User: A tryptophan lies in the site this nanobody faces on its target, a bacterial Tachylectin 2 domain-containing protein. Here are the sequences, each numbered sequentially rather than by an antibody scheme.

Target: MSWDVHFINGYSRRVQVAIAFKENGCSQYGRPWGTRGWWVINPGGEVYVLDTNNRYFYYYAEATDGSRLWASPEGPFVPVLQAAFDSCIDIGSTAARNVGMRQRDLEVNNRWRLV

Starting binder: QVQLVESGGGLAKPGGSLRLSCVATGTLSNIYYMGWYRQAPGKDRELVAEIFRSGYTDYADSVKGRFTISRDDAKNAVYLQMSDLKSEDTAVYYCNIPELPSRYVLGDPDTYWGQGTRVTVSS

This is the structural model for those sequences.
């Protein structure tokens, strides 16, 4: 079974989204998890971010003006870059910052609205 | 074996209140957040509210200001106080407690769901 994963910006400001997702090719560096960002979503917009057969994925989002965060204060913590990126969790970068990501269950829904 | 048991559902009139409870049996570790979901007939299951160990809460727009989530870590329990109920709140309500390997490690969680408790709001 596979899912096409979407985010919908239900917030009043522009949002950017980063994800962590199961990626077996990343096993060569350690854990089989990829990282990707950023999708920029204007208010009312919708973006496709991922095709996956893994039931679970993770995301982090922030309003580009700093007014709102969609994060997990408890982790798991995932490295992200200021610029667009497409990497693996265990590829190191001195430019990365760690953000706490929210876990989502794709058996519940494959479209997730940010409010 | 972990089992989640929801309770507190039932019939309510518009404007009424219900309090849902979800209690885990067994031992859970690395619980970072707990959540309530609901599914109305013919609709997708939706996130209603979630609460993190820190006490931070988040709500669906449709319930913000009317519903309050809370947790009791000593009992491995999560609660949903529902007030000012509306007909669109009619659904089966499920609690969810994902268990992750570590706050520092990505992974597929051991996810626990209850059987659900039905809430019906009718005039």
């Amino acid at each position: 079974m596979s899912w096409d994963v979407h985010f919908i910006n239900g917030y009043s400001r522009r949002v950017q989204v980063a994800i962590a997702f199961k990626e077996n090719g990343c096993s060569q560096y350690g854990r089989p998890w990829g990282t990707r960002g950023w999708w920029v979503i204007n208010p009312g917009g919708e973006v496709y971010v991922l095709d996956t057969n893994n039931r679970y994925f993770y995301y982090y989002a922030e309003a580009t003006d700093g007014s709102r965060l969609w994060a997990s204060p408890e982790g798991p913590f995932v490295p992200v870059l200021q610029a667009a990126f497409d990497s693996c969790i265990d590829i190191g970068s001195t430019a990365a910052r760690n953000v706490g990501m929210r876990q989502r269950d794709l058996e519940v829904n494959n479209r997730w609205r940010l409010v | 074996q972990v089992q989640l048991v929801e309770s507190g559902g039932g019939l309510a009139k518009p404007g009424g209140s219900l309090r849902l409870s979800c209690v885990a049996t067994g031992t859970l570790s690395n619980i970072y957040y707990m959540g309530w979901y609901r599914q109305a007939p013919g609709k997708d299951r939706e996130l209603v509210a979630e609460i993190f160990r820190s006490g931070y809460t988040d709500y669906a727009d449709s319930v913000k200001g009317r519903f309050t989530i809370s947790r009791d870590d000593a009992k491995n329990a999560v609660y949903l106080q529902m007030s000012d109920l509306k007909s669109e709140d009619t659904a089966v309500y499920y609690c969810n407690i994902p268990e992750l390997p570590s706050r520092y490690v990505l992974g597929d969680p051991d996810t626990y769901w209850g059987q659900g408790t039905r809430v019906t709001v009718s005039s």

How does the binder meet that tryptophan?

Advisor: Its CDR3 loop rests Leu106 against the target's Trp33, while CDR2 faces the target's arginines and Ser72–Glu74 loop. Every structure and binding outcome here is computed, not measured. Edits are always in the binder, and each design is compared with the parent sequence, the best so far.

User: Does lysine in place of Ser54, with tyrosine in place of Thr111, raise binding?

Advisor: It doesn't; predicted binding falls, so the parent sequence stays. Ser54 in CDR2 hydrogen-bonds to the target's Glu74, which lysine only grazes despite its opposite charge. Tyr111 in CDR3 gains packing and trades a hydrogen bond to the target's Tyr56 for one to Gln103, apparently without compensating.

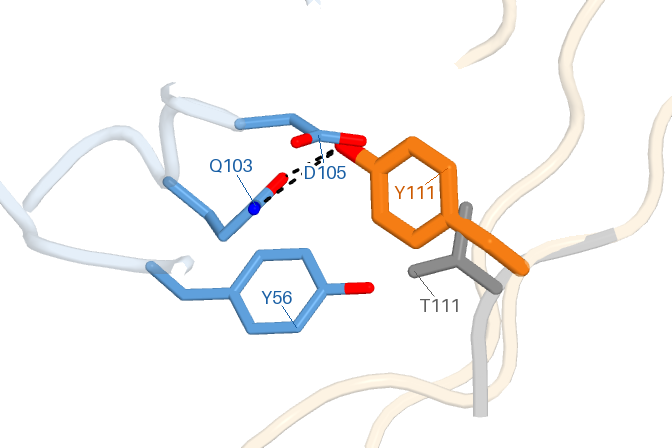
Tyrosine in place of Thr111 near the target's Tyr56, Gln103 and Asp105, with the old side chain gray, the new orange and the target blue. Dashes in these pictures mark polar contacts in a single prediction; the text follows the consensus of the predictions, so the two can differ.

User: Is tyrosine in place of Phe52, with asparagine in place of Thr111, beneficial, detrimental or neutral?

Advisor: Beneficial, as predicted, and both edits carry forward. Tyr52 in CDR2 covers the target's Ser72, Pro73 and Glu74 as phenylalanine does. Asn111 hydrogen-bonds to the target's Asp105 as well as Tyr56, a plausible contribution from its amide.

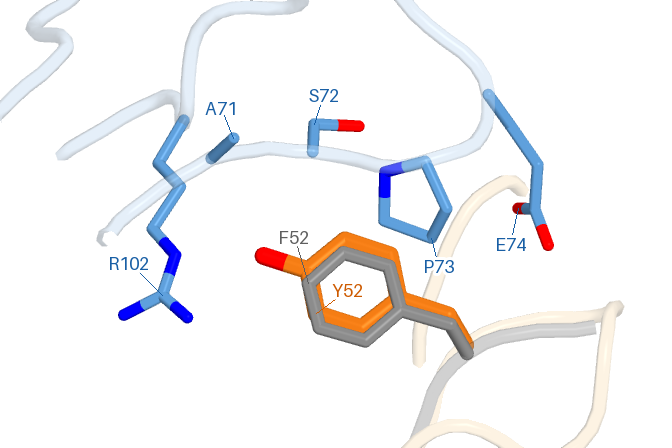
Tyrosine in place of Phe52 beside the target's Ser72, Pro73 and Glu74.

User: Is binding diminished with valine in place of Ile31 and valine in place of Pro98?

Advisor: No; modelled binding is enhanced, and both valines are kept. Position 31 in CDR1 has no lasting target contact with either residue, and position 98 in CDR3 still only brushes the target's Gln103. The contacts don't explain the gain.

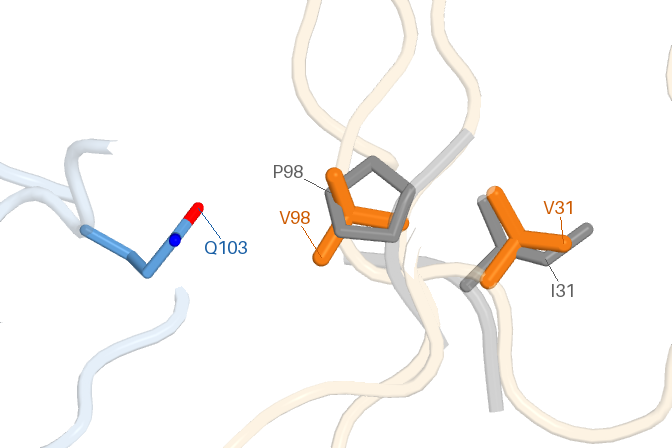
Valine in place of Pro98 and of Ile31, with the target's Gln103.

User: Does alanine in place of Val98, with valine in place of Gly107, give better affinity than the parent sequence?

Advisor: No, about equal predicted affinity, so neither is adopted. Position 98 remains peripheral. Position 107 in CDR3 bonds to the target's Tyr58 through its backbone, which valine can do as well as glycine.

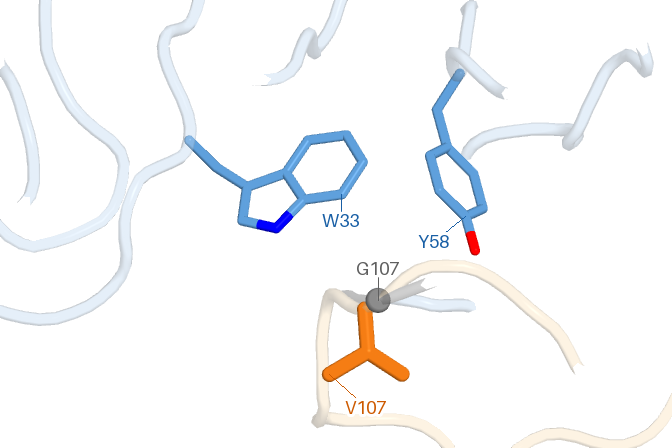
Valine in place of Gly107 near the target's Trp33 and Tyr58.

User: Do aspartate in place of Glu50 and lysine in place of Arg53 raise binding?

Advisor: They don't; predicted binding drops sharply, with no reliable pose. In the parent's CDR2, Glu50 forms salt bridges with the target's Arg102 and Arg104, and Arg53 with its Glu74. Both edits preserve charge, so reach and geometry probably matter.

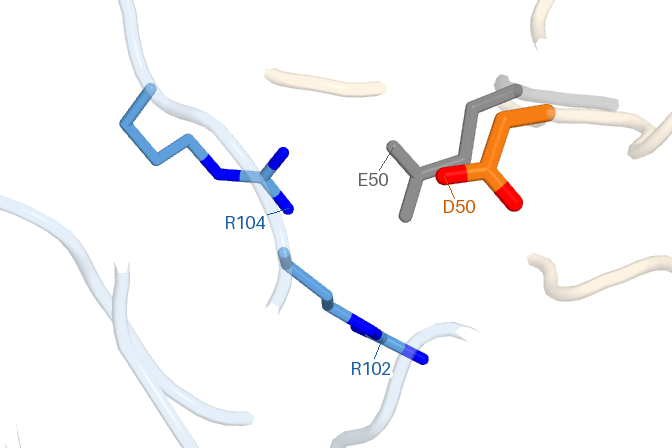
Aspartate in place of Glu50, with the target's Arg102 and Arg104.

User: How would you label phenylalanine in place of Tyr52, with tyrosine in place of Leu100?

Advisor: Strongly detrimental in the prediction. Position 52 loses contact with the target's Glu74. Tyr100 in CDR3 presses on the target's Tyr58 and Pro76, which leucine only skims, while the binder's Tyr32 loses its bonds to the target's backbone at Met101 and Gln103. The added bulk may displace neighbors.

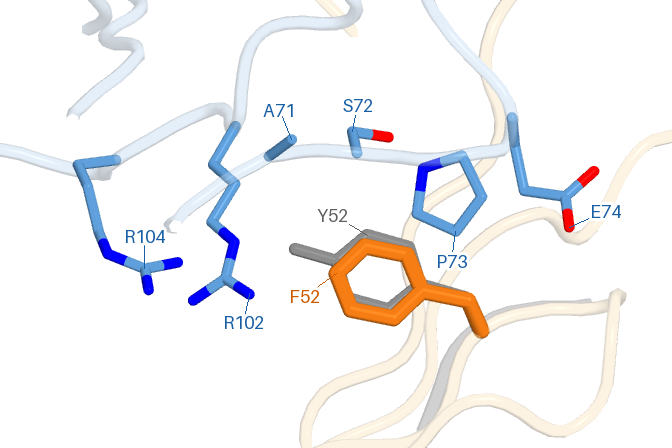
Phenylalanine in place of Tyr52 near the target's Ser72, Pro73, Glu74 and Arg102.

User: Is binding diminished with glycine in place of Asp58 and phenylalanine in place of Leu100?

Advisor: Yes, predicted binding is greatly diminished, and the pose becomes uncertain. Asp58 in CDR2 pairs with the target's Arg68 and Arg102, which glycine cannot do. The ring at position 100 could also contribute.

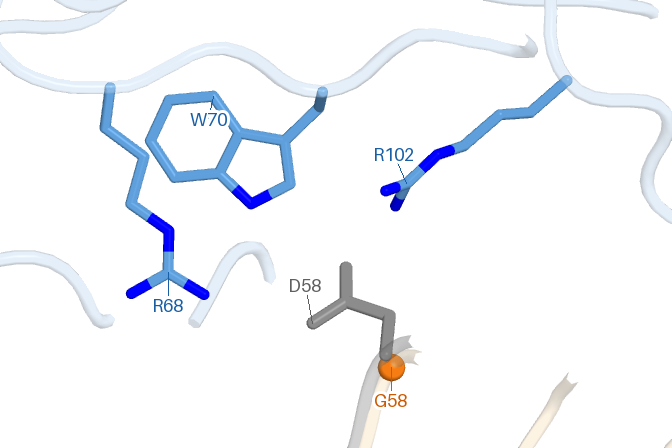
Glycine in place of Asp58, with the target's Arg68, Trp70 and Arg102.

User: Does glutamine in place of Glu50, with asparagine in place of Tyr52, give better affinity?

Advisor: No, far poorer computed affinity, without a dependable pose. Glutamine removes the charge facing the target's Arg102 and Arg104, and asparagine removes the ring covering its Pro73 loop. Either loss could be responsible.

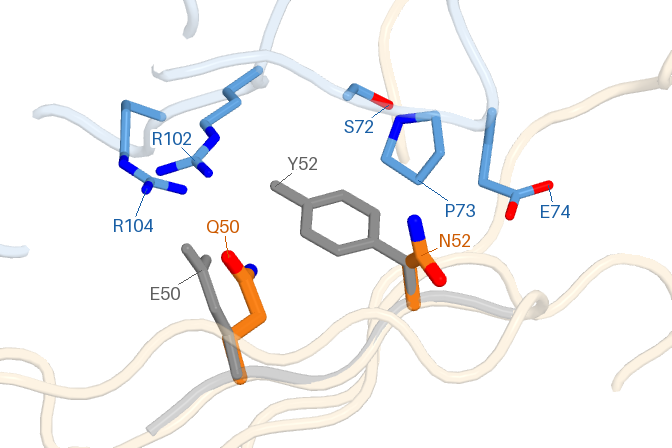
Asparagine in place of Tyr52 and glutamine in place of Glu50, overlaid on the parent's pose near the target's Pro73, Arg102 and Arg104.

User: Do lysine in place of Gly107 and methionine in place of Asp108 raise binding?

Advisor: They don't; modelled binding falls steeply, and no placement is convincing. Asp108 in CDR3 hydrogen-bonds to the target's Asn54 and lies against its Tyr56. Methionine is a poor substitute for that polar bond, and lysine may fit badly beside the target's Tyr58.

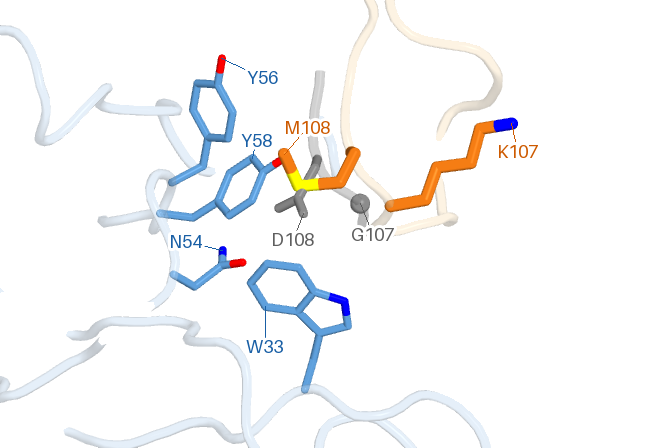
Methionine in place of Asp108 and lysine in place of Gly107, with the target's Trp33, Asn54, Tyr56 and Tyr58.

User: Which label fits aspartate in place of Tyr56, with glutamate in place of Asp108?

Advisor: Detrimental, by a wide predicted margin. The binder's position 56 in CDR2 still touches the target's Pro73, but without a ring. Glu108 loses the hydrogen bond to the target's Asn54, suggesting that the shorter acid fits better.

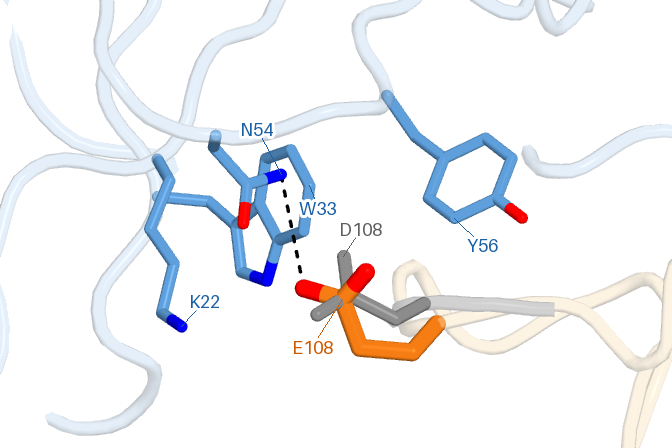
Glutamate in place of Asp108 near the target's Lys22, Asn54 and Tyr56.

User: Is binding diminished with glycine in place of Asp58 and tryptophan in place of Leu100?

Advisor: Yes, heavily in the prediction, with no trustworthy pose. The salt bridges to the target's Arg68 and Arg102 again lose their acid, and position 100 again gains a ring, so the two effects remain entangled.

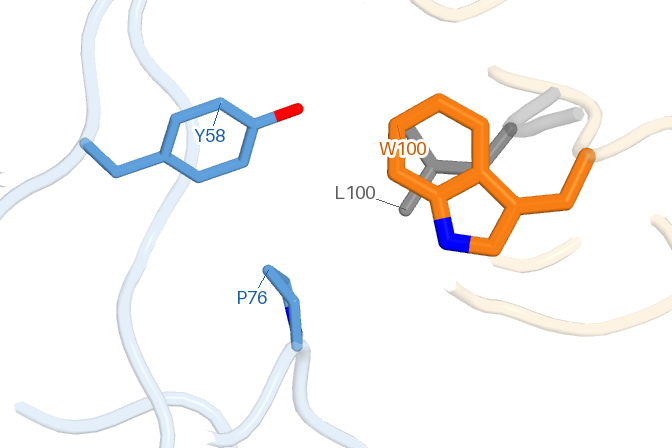
Tryptophan in place of Leu100, with the target's Tyr58 and Pro76.

User: Does threonine in place of Tyr59, with isoleucine in place of Leu106, give better affinity?

Advisor: No, about equal expected affinity, and the parent sequence stays. Threonine gives up only a glancing contact between CDR2 and the target's Val115. Isoleucine misses the target's Ala20 and Val78 but still nestles against Trp33, Tyr58, Pro76 and Ile89, which seems sufficient.

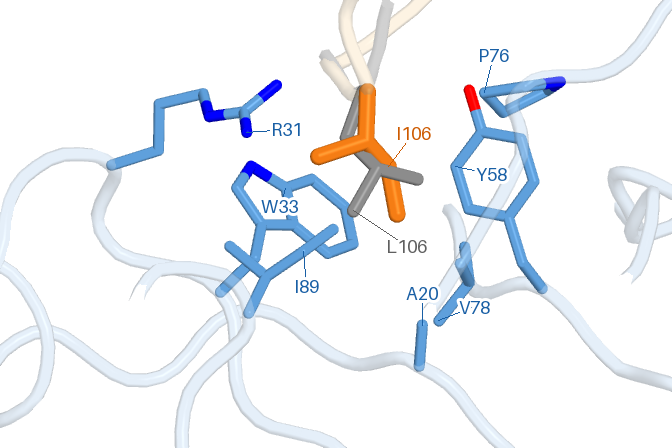
Isoleucine in place of Leu106 among the target's Trp33, Tyr58, Pro76 and Ile89.

User: Do threonine in place of Tyr33 and valine in place of Gly107 raise binding?

Advisor: They do in the prediction, and both carry forward. Thr33 in CDR1 drops a faint contact with the target's Arg104, and Val107 keeps the backbone bond to its Tyr58. The binder's Leu106 gains a backbone bond to the target's Trp33, though Glu50 loses its bridge to Arg102. Val107 also appears in a neutral design, so it cannot simply take the credit.

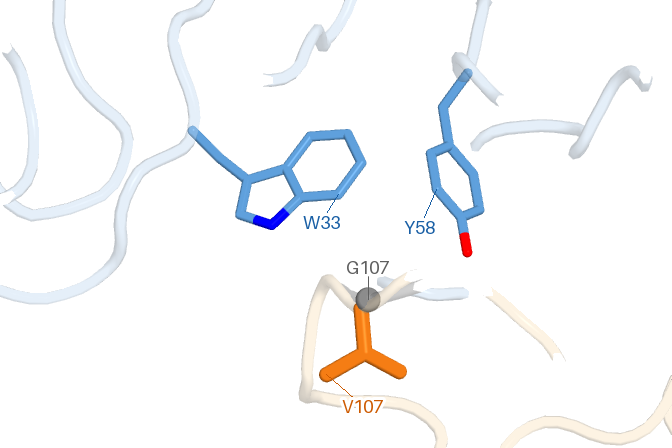
Valine in place of Gly107 beside the target's Trp33 and Tyr58.

User: What label suits arginine in place of Tyr56, with glutamate in place of Leu106?

Advisor: Severely detrimental, as modelled. Arg56 brings positive charge close to the target's Arg68 and Arg102. Glu106 all but leaves the hydrophobic pocket around the target's Trp33, where burying a charge would be costly. Both probably hurt.

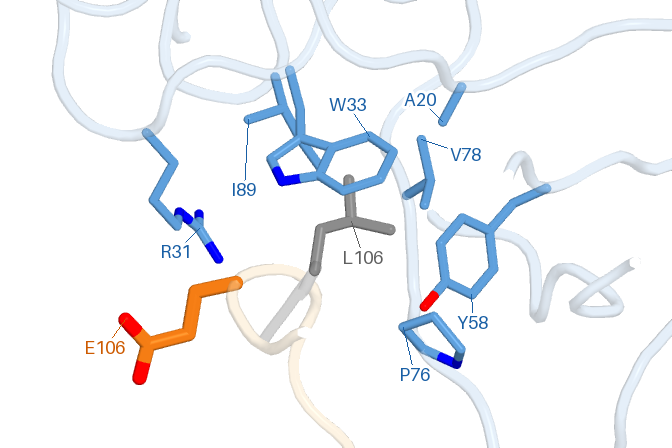
Glutamate in place of Leu106, with the target's Trp33, Tyr58, Pro76 and Ile89.

User: Is binding diminished with glutamine in place of Tyr32 and glycine in place of Arg103?

Advisor: No; predicted binding is enhanced, and this becomes the parent sequence. Gln32 in CDR1 sheds several contacts but retains hydrogen bonds to the target's Ser72 and Gly75 backbone. Gly103 in CDR3 pairs backbone to backbone with the target's Glu74 as well as Phe77, and the binder's Arg53 gains bonds to Glu74. Less bulk may let the loops settle together.

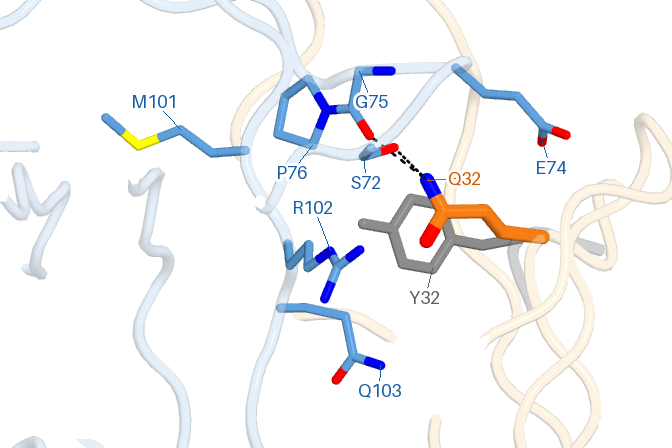
Glutamine in place of Tyr32 near the target's Ser72, Gly75 and Gln103.

User: Does asparagine in place of Ser54, with serine in place of Pro109, give better affinity?

Advisor: No, much poorer predicted affinity. Asn54 loses the backbone bond to the target's Glu74, as lysine does there. Ser109 in CDR3 exchanges packing on the target's Tyr56 for hydrogen bonds to it and Gln103, and may loosen a loop that proline stiffens.

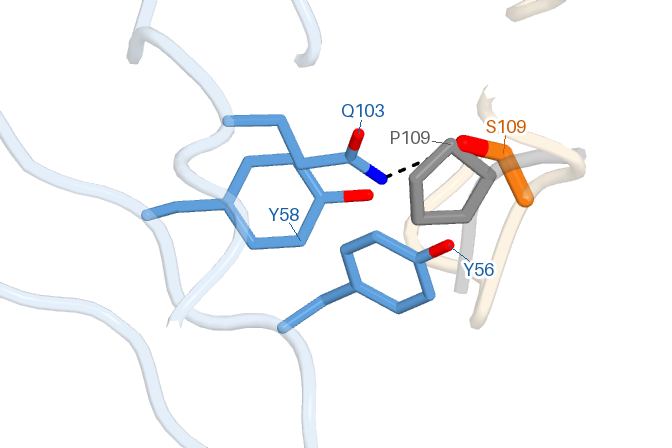
Serine in place of Pro109 near the target's Tyr56, Tyr58 and Gln103.

User: Do asparagine in place of Arg53 and tyrosine in place of Pro109 raise binding?

Advisor: They don't; computed binding is far lower. Asn53 keeps the backbone bond to the target's Glu74 but cannot form the salt bridge. Tyr109, despite its size, scarcely reaches the target's Tyr56, on which proline sits.

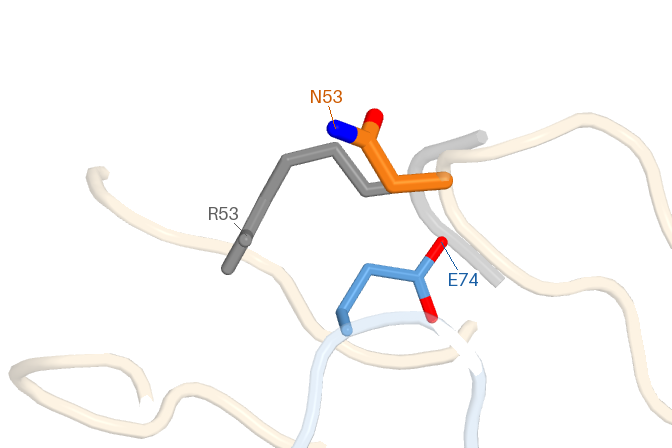
Asparagine in place of Arg53 beside the target's Glu74.

User: Is phenylalanine in place of Tyr52, with aspartate in place of Asn111, beneficial, detrimental or neutral?

Advisor: Neutral in the prediction, so neither is kept. Phe52 covers the same target loop, suggesting that the hydroxyl is dispensable here. Asp111 gains a salt bridge to the target's Arg55 but sits near its like-charged Asp105, and these effects may cancel.

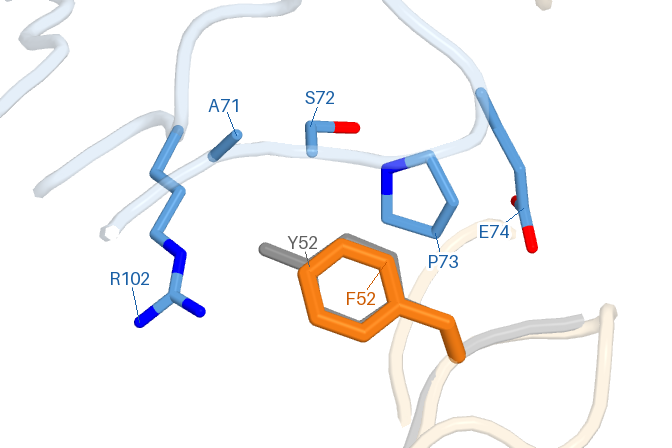
Phenylalanine in place of Tyr52 beside the target's Ser72, Pro73 and Glu74.

User: Which design is best overall, and what does this target want?

Advisor: The best carries Val31, Gln32, Thr33, Tyr52, Val98, Gly103, Val107 and Asn111. It is predicted to bind far better than the start, with a confidently modelled interface.

Final binder: QVQLVESGGGLAKPGGSLRLSCVATGTLSNVQTMGWYRQAPGKDRELVAEIYRSGYTDYADSVKGRFTISRDDAKNAVYLQMSDLKSEDTAVYYCNIVELPSGYVLVDPDNYWGQGTRVTVSS

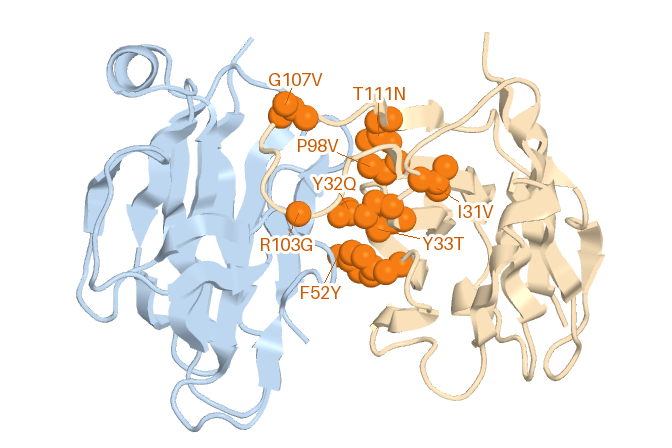
The final complex, with the target pale blue, the binder pale orange and side chains that differ from the start as orange spheres.

Because the edits come in pairs, each position's role is an inference. In CDR2, the predictions favor Glu50 and Asp58 facing the target's arginines, an aromatic ring at 52 and tyrosine at 56 against its Pro73, and Arg53 and Ser54 holding its Glu74.

In CDR3, they favor leucine or isoleucine at 106 in the target's Trp33 pocket, the short acid Asp108 by its Asn54, and Pro109 on its Tyr56. The binder's Gln32 and Gly103 together suit the target's Ser72–Phe77 stretch, and Asn111 bonds to its Asp105.

They argue against shortening or neutralizing the CDR2 charges, enlarging Ser54, putting charge at binder positions 56 or 106, adding a ring at 100, and replacing Pro109.